# A nanobody against an HPr family phosphocarrier protein

The target, an HPr family phosphocarrier protein from Nocardioides: MTPKRSALGEPEPEPDEPGPSDQGGSASPTHASVTLTLINPTGLHARPAAQLATALGQLDAEVVVAANGRTADGASSLELLTLGTEQGSEITVSASGPDAQRAVDTARTLVEDGFGELEQDQPAT

The starting nanobody, numbered sequentially along its chain: QVQLVQSGGGLVQAGGSLRLSCAASVRLSRLYMMGWYRQAPGKQRELVADINIRGKTYYADSGKGRFTISRDNAKNTVYLQMNRLKPEDTAVYYCHALLRDPFAEWAWGQGTQVTVSS

Predicted starting complex, target first:
């Protein structure tokens, strides 16, 4: 079953994955992608990068984060730092594997929370 | 470490309802999200539903329209209301949560069996 609408209109769906090893059949998506805008002051600086990499690295998915013309392994905080993002930067999170949807939802949640750096998350001292 | 204690579950006839509960050992404000995976024998686990720190919810297509996730911050508990249950919903349901600090690690509950007989 070659469902995915590929970028081709094609005949046999531009099958980037011809006759794939995954015969079948999961109801869950095995590929997912989301584009997010970083809203926290530091972007994917050391702590946000570590939080994202830790959360994604525990999932059964291969995750790539793209920004500024670069890509990073979503499970590597060091690679995420190399993306050079800041507040307002756009990142694209692409995941494949059994937890692909969970990975993009996780990334969305951390980004929308601003990795705990937003004013509403500031602890009262 | 956060601890997640599940309750609810059991045997129910098709068309029935169950409510699952998952109590956290920390305030829910310390968690990025909580929710449930489920796993039937011989299958990979699948995400069922979650609710994040801002109250946004996600539902997998398999339960959308039938399942509702909610939280009670005073009890540090998240609930999954499952209505119109089908035999295909039979699985072990695992609560899980993403801890906000220090490193955004996942924690899992002990699991609860849900069995839906036709």
């Amino acid at each position: 079953m070659t469902p995915k609408r590929s970028a081709l209109g094609e005949p046999e769906p531009e099958p980037d994955e011809p006759g794939p090893s995954d015969q079948g059949g999961s109801a869950s998506p095995t590929h997912a992608s989301v584009t997010l805008t970083l809203i926290n002051p530091t972007g994917l600086h050391a702590r946000p990068a570590a939080q994202l990499a830790t959360a994604l690295g525990q999932l059964d998915a291969e995750v790539v984060v793209a920004a500024n013309g670069r890509t990073a392994d979503g499970a590597s905080s060091l690679e995420l730092l190399t993306l050079g993002t800041e507040q307002g930067s756009e990142i694209t999170v692409s995941a494949s594997g059994p937890d692909a949807q969970r990975a993009v939802d996780t990334a969305r949640t951390l980004v929308e929370d601003g990795f705990g750096e937003l004013e509403q998350d500031q602890p009262a001292t | 470490q956060v601890q997640l204690v599940q309750s609810g579950g059991g045997l129910v006839q098709a068309g029935g309802s169950l409510r699952l509960s998952c109590a956290a050992s920390v305030r829910l404000s310390r968690l990025y999200m909580m929710g449930w995976y489920r796993q039937a024998p011989g299958k990979q686990r699948e995400l069922v539903a979650d609710i994040n720190i801002r109250g946004k919810t996600y539902y997998a297509d398999s339960g959308k329209g039938r399942f509702t996730i909610s939280r009670d911050n005073a009890k540090n508990t998240v609930y999954l209301q499952m209505n119109r249950l089908k035999p295909e919903d039979t699985a072990v349901y695992y609560c899980h949560a993403l801890l906000r600090d220090p490193f955004a690690e996942w924690a899992w509950g002990q699991g609860t069996q849900v069995t839906v007989s036709s």

All structures and outcomes here were computed rather than measured, and real binding may differ.

## The CDR2 and CDR3 loops

The first mutant combined N52Y and A104S. Binder Asn52 had grazed target Thr109, and binder Ala104 had packed against target Gln51. The mutant was predicted to bind more weakly than the parent sequence, at this stage the starting design. Tyr52 reached target Asp105 and Ser104 added a hydrogen bond to Gln51, but the binder shifted, perhaps to accommodate the larger ring.

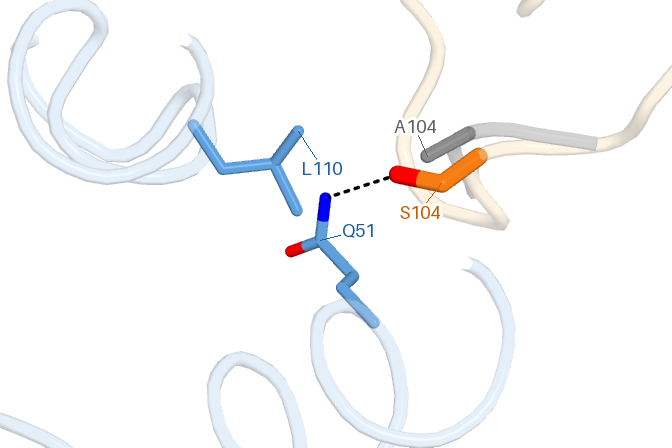
A104S near target Gln51 and Leu110, with the old binder laid onto the new pose, the old side chain in gray, the new in orange and target residues in blue. Each close-up shows one of several predicted models, with close polar atoms joined by dashes; the text follows the consensus of the predictions, so the two can differ.

R54Y and F103Y replaced two marginal contacts, those of binder Arg54 with target Glu112 and of binder Phe103 with target Ala50, Gln51 and Thr54. With these mutations, the modelled binder held the target more firmly, and both entered the parent sequence. Tyr54 packed against target Glu112 and Asp113 and hydrogen-bonded to the latter, while Tyr103 only brushed target Thr54. Binder Met33 also gained packing on target Asp105 and Thr106. A rigid ring with a hydroxyl donor plausibly suited the acidic patch, although the two mutations were not separated.

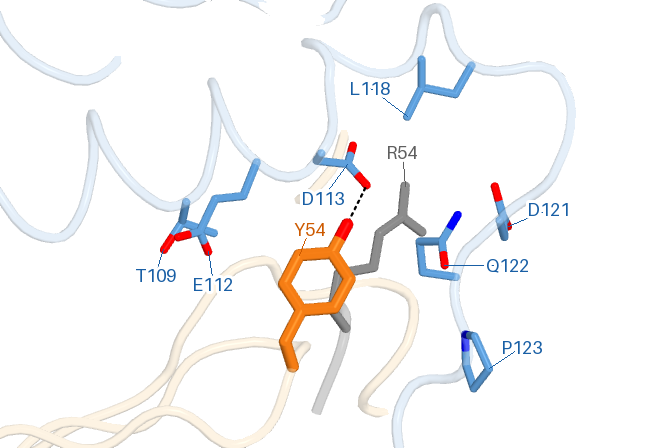
R54Y beside target Thr109, Glu112 and Asp113.

M33S and Y54G shortened binder Met33, which lay on target Asp105 and Thr106, and removed the binder ring that lay on target Glu112 and Asp113. With the pair introduced, predicted affinity fell sharply. Ser33 only skimmed target Arg102, Gly54 kept no stable contact, and the binder moved. Stripping two packing surfaces at once probably left too little to hold it in place.

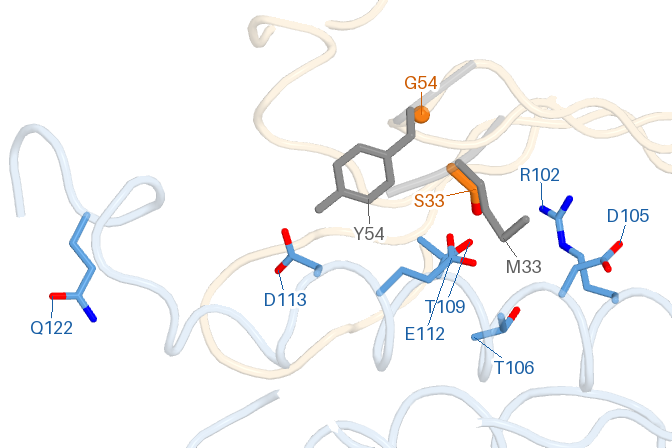
M33S and Y54G with target Arg102, Asp105, Thr106, Glu112 and Asp113.

Y54R and Y58I exchanged two CDR2 tyrosines, Tyr54 on target Glu112 and Asp113 and Tyr58 on target Gln101. Benchmarked against the parent sequence, this mutant ranked lower for predicted binding. Arg54 hydrogen-bonded to the Glu112 backbone, Ile58 met target Asp105, and in the altered pose binder Tyr32 lost its hydrogen bond to Asp113. Arginine formed no salt bridge despite its acidic neighbors, suggesting that opposite charge alone was not enough.

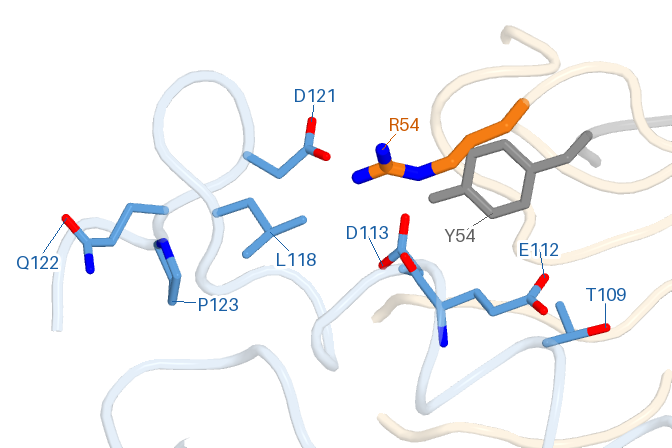
Y54R near target Thr109, Glu112 and Asp113.

Y54R was then paired with A104T, replacing the same binder tyrosine and an alanine that rested on target Gln51 and Ala55. Where these mutations were made, computed affinity slipped. Arg54 engaged Glu112 but not Asp113. Thr104 hydrogen-bonded to Gln51, yet the pose changed and binder Tyr32 and Asp101 lost their own bonds to that residue. The new hydrogen bond thus seemed a poor trade.

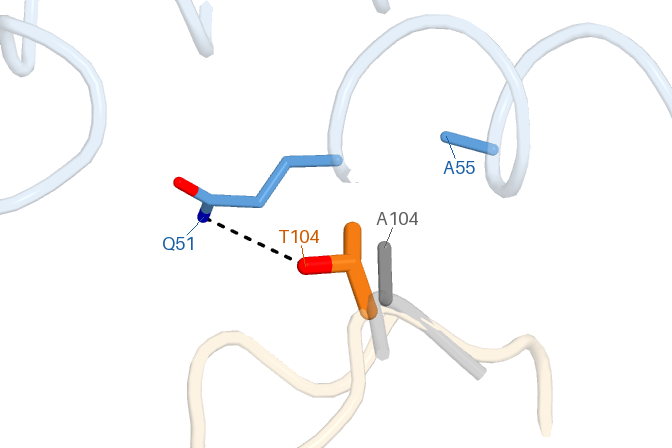
A104T beside target Gln51 and Ala55, with the old binder laid onto the new pose.

## CDR2 along the helix from Arg102 to Asp113

D50Y and D101W replaced two binder aspartates. Asp50 had formed a salt bridge with target Arg102 while sitting near the like charge of target Asp105, and Asp101 had made a backbone hydrogen bond to target Gln51. Weaker binding than the parent sequence was expected of this mutant. Tyr50 packed on Arg102 and Asp105 and hydrogen-bonded to the latter, and Trp101 leaned on target Arg47 as the binder shifted. Relief of the repulsion may not have repaid the lost salt bridge and backbone bond.

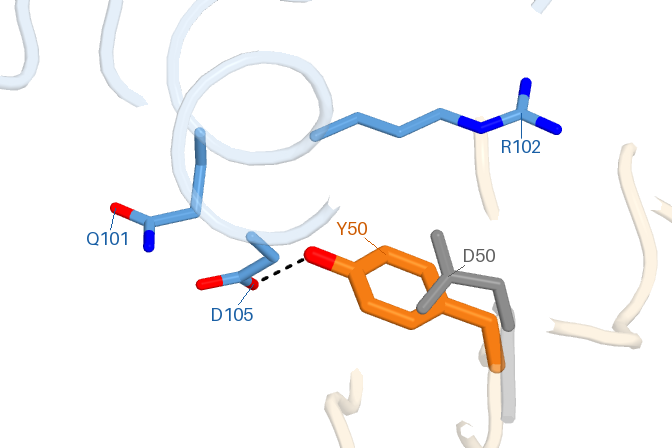
D50Y with target Gln101, Arg102 and Asp105.

I53S and Y54D altered binder Ile53, in slight contact with target Thr109, and binder Tyr54, on target Glu112 and Asp113. In the prediction, the binder held the target far less firmly, and no reliable pose emerged. An aspartate facing two carboxylates would probably be repelled, and both mutations removed nonpolar surface.

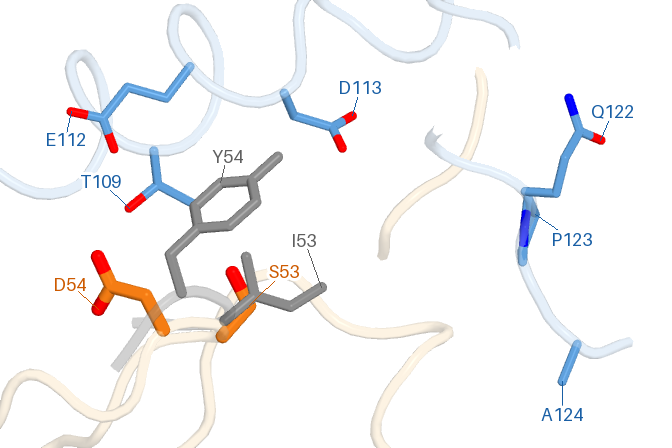
I53S and Y54D near target Thr109, Glu112 and Asp113.

I53L alone changed the branching of the binder residue that grazed target Thr109. With it introduced, predicted affinity rose, and Leu53 joined the parent sequence. The leucine made only faint contact with target Asp113, but binder Tyr54 gained a hydrogen bond to the Asp113 backbone and binder His96 packed on target Arg102. The benefit was probably indirect, through better seating of the loop.

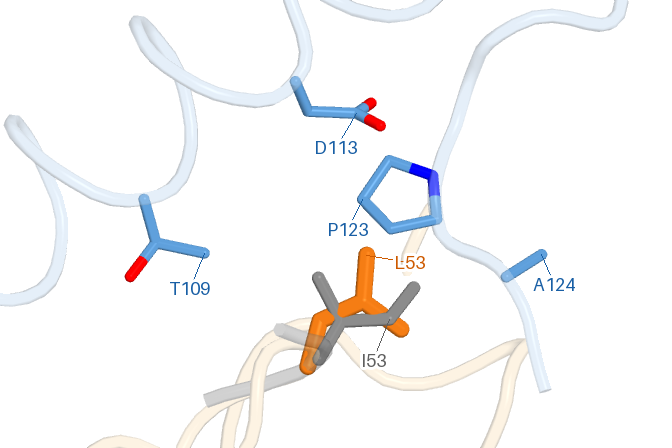
I53L beside target Thr109 and Asp113.

M33F and Y54D replaced binder Met33, on target Asp105, and binder Tyr54, now bonded to the backbones of target Glu112 and Asp113 as well as packed against them. Against the parent sequence, the mutant ranked far lower for modelled binding. Phe33 spread over target Asp105, Thr106 and Thr109, but Asp54 found no lasting partner, and the displaced binder lost contacts with target Arg102. Charge repulsion was again a plausible cause.

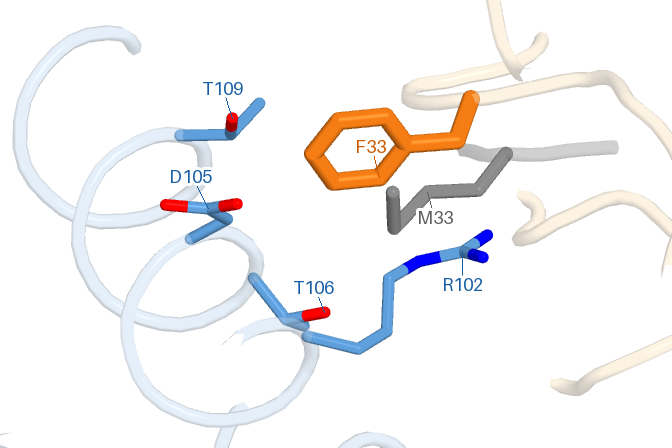
M33F with target Arg102, Asp105, Thr106 and Thr109.

## The center of the interface and its flanks

M33L came with W106H. Binder Met33 had touched target Asp105, while binder Trp106 had hydrogen-bonded to the backbone of target Ala55 and packed on target Gln58, Leu59, Arg102 and Thr106. Where both were changed, computed affinity dropped steeply, leaving no dependable pose. Histidine was probably too small to bridge the two helices as the indole had, though Leu33 may have contributed.

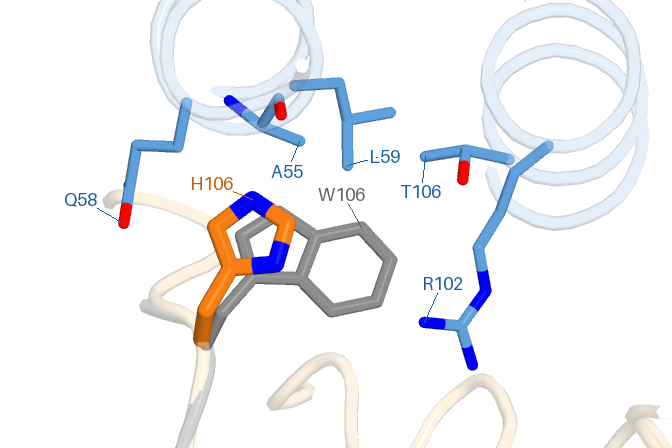
W106H near target Ala55, Gln58, Leu59, Arg102 and Thr106, with the mutant laid onto the earlier design's pose.

M33L was next combined with Y54S, changing the binder's contacts with target Asp105 and with target Glu112 and Asp113. The mutant was expected to bind much more weakly than the parent sequence, and it could not be placed with confidence. Serine kept a hydroxyl but presumably lacked the reach and packing surface of tyrosine. The leucine's share remained unresolved.

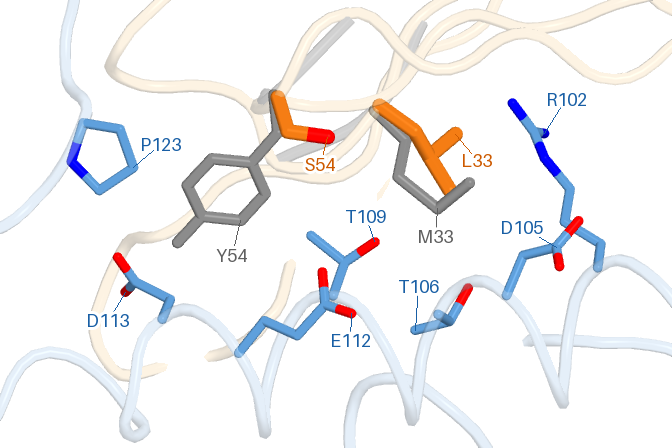
M33L and Y54S near target Asp105, Glu112 and Asp113, with the mutant laid onto the earlier design's pose.

Y58F removed only the hydroxyl of binder Tyr58, which packed on target Gln101. The modelled binder held the target less firmly. Phe58 kept that contact, but the pose moved, costing binder Tyr37 its packing on target Asp99 and binder Tyr54 its bond to the backbone of target Asp113. The local contacts did not explain why the hydroxyl mattered.

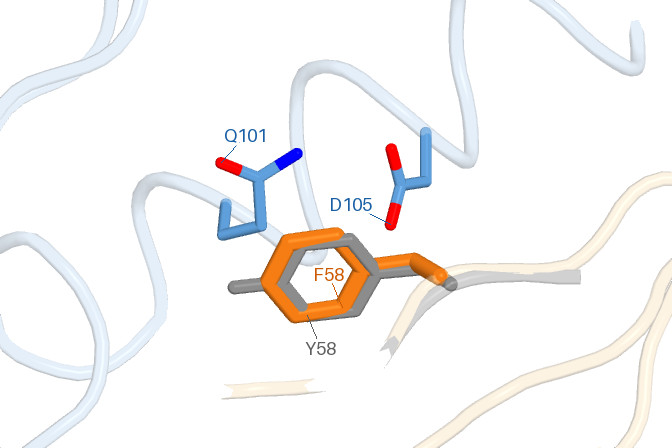
Y58F beside target Gln101 and Asp105, with the old binder laid onto the new pose.

G35Q and R100M replaced binder Gly35, at the edge of target Arg102, and binder Arg100, which formed a salt bridge with target Asp113. With these introduced, predicted affinity fell heavily and no credible pose remained. Methionine could not supply the charge, and glutamine may have crowded Arg102; either could have been responsible.

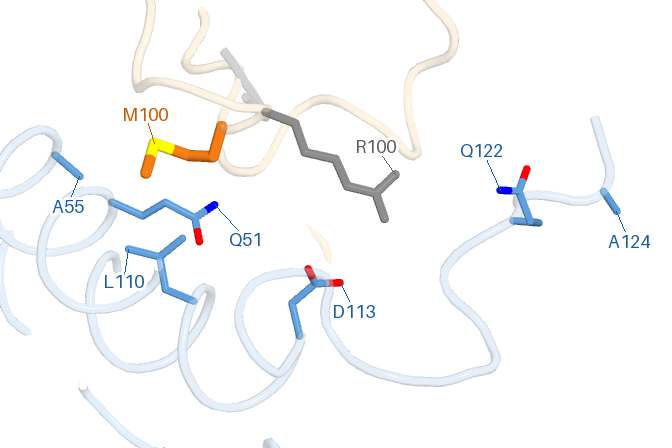
R100M with target Gln51, Leu110 and Asp113.

## CDR1 and the neighboring loops

M33N and L53K put polar side chains in place of binder Met33, on target Asp105, and binder Leu53, just touching target Asp113. The mutant ranked below the parent sequence for computed binding. Lys53 made a salt bridge with Asp113, but Asn33 only brushed target Thr106 and Thr109, and the shifted binder lost two hydrogen bonds to target Gln51. An exposed ion pair, costly to desolvate, may not have offset those losses.

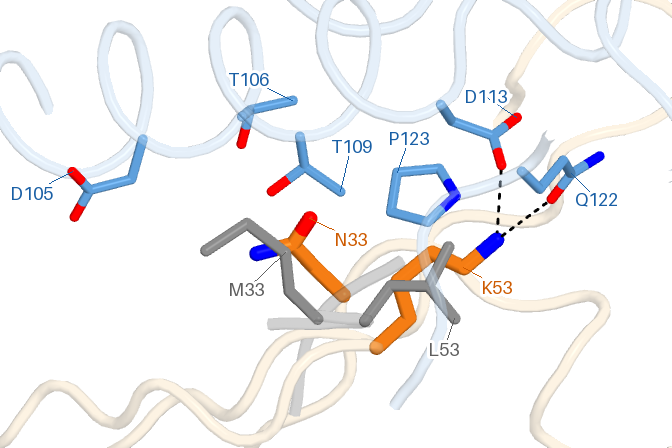
M33N and L53K with target Asp105, Thr106, Thr109 and Asp113.

G35A added a methyl group where binder Gly35 grazed target Arg102. Predicted affinity was essentially preserved, and the parent sequence was kept. Ala35 packed on Arg102, but the pose shifted and binder Arg45 lost its salt bridge with target Asp99. Gains and losses apparently cancelled.

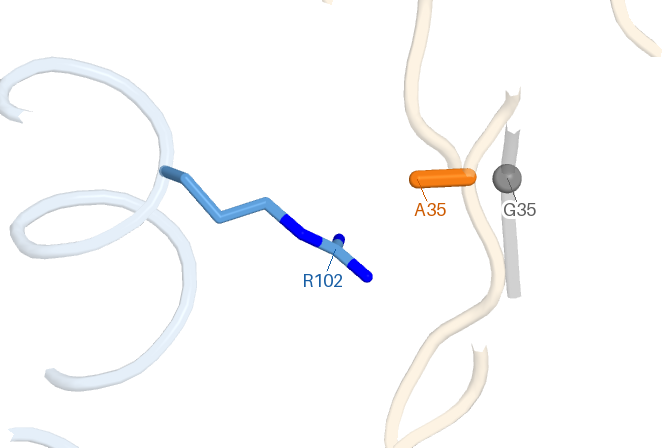
G35A beside target Arg102.

M34V and P102A changed two binder residues on the fringe of the contact, Met34 near target Arg102 and Pro102 near target Arg47 and Gln51. Stronger binding than the parent sequence was expected, and both mutations were carried forward. Neither new side chain made more than slight contact, but the binder settled differently. Its Tyr37 gained a hydrogen bond to target Arg102, and its Asp50 no longer lay close to target Asp105. Altered internal packing or a freer CDR3 may have allowed this.

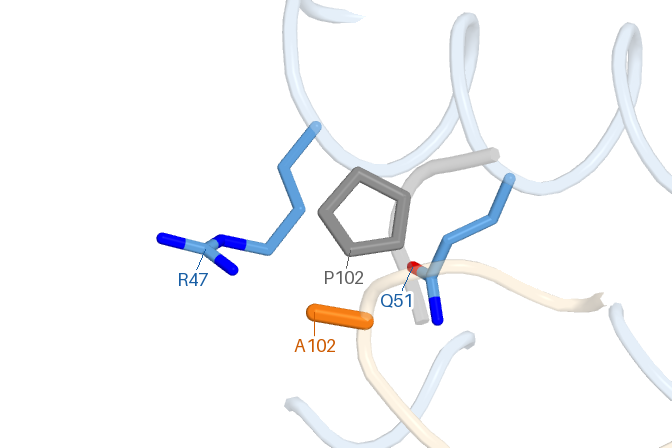
P102A near target Arg47 and Gln51.

Y54Q and L98I replaced binder Tyr54, hydrogen-bonded to the backbone of target Asp113, and binder Leu98, packed on target Ala55. In the model, the binder held the target much less firmly and had no trustworthy pose. Flexible glutamine may have been a poor substitute for the ring, or the branching of isoleucine may have spoiled the fit against Ala55.

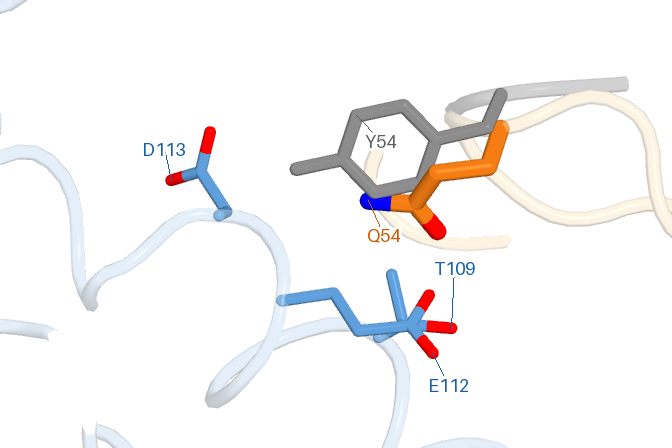
Y54Q near target Thr109, Glu112 and Asp113.

## The recognition surface as a whole

The best design carried M34V, I53L, R54Y, P102A and F103Y, and was predicted to bind far better than the starting nanobody, in a confidently modelled complex.

Its sequence: QVQLVQSGGGLVQAGGSLRLSCAASVRLSRLYMVGWYRQAPGKQRELVADINLYGKTYYADSGKGRFTISRDNAKNTVYLQMNRLKPEDTAVYYCHALLRDAYAEWAWGQGTQVTVSS

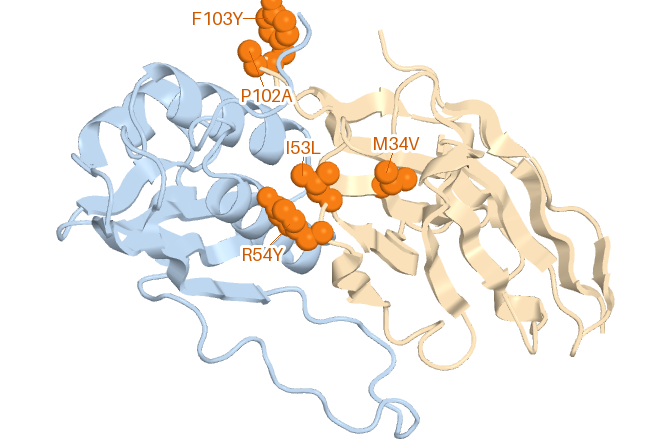
The whole final complex, with the target in pale blue, the binder in pale orange and the side chains that differ from the start as orange spheres.

The predictions favored a binder that met the target's charged residues at both ends of one helix. At one end, target Arg102 took a salt bridge from binder Asp50, hydrogen bonds from Tyr37 and His96, and packing from Leu47, while target Asp99 paired with binder Arg45. At the other, target Asp113 took a salt bridge from binder Arg100 and hydrogen bonds from Tyr32 and Tyr54. Between them, binder Met33 covered target Asp105, Thr106 and Thr109. Binder Trp106 spanned to the neighboring helix, where Leu98 and Ala104 packed on target Ala55 and Gln51.

Among the binder side chains tried, the predictions favored tyrosine at 54 and 58, leucine at 53, methionine at 33, tryptophan at 106 and glycine or alanine at 35. They disfavored mutants with small or acidic residues at 54, a smaller ring at 106, or no charge at 50 or 100, although these changes all came paired with others. A new hydrogen bond or salt bridge brought no predicted gain when the binder gave up established contacts elsewhere.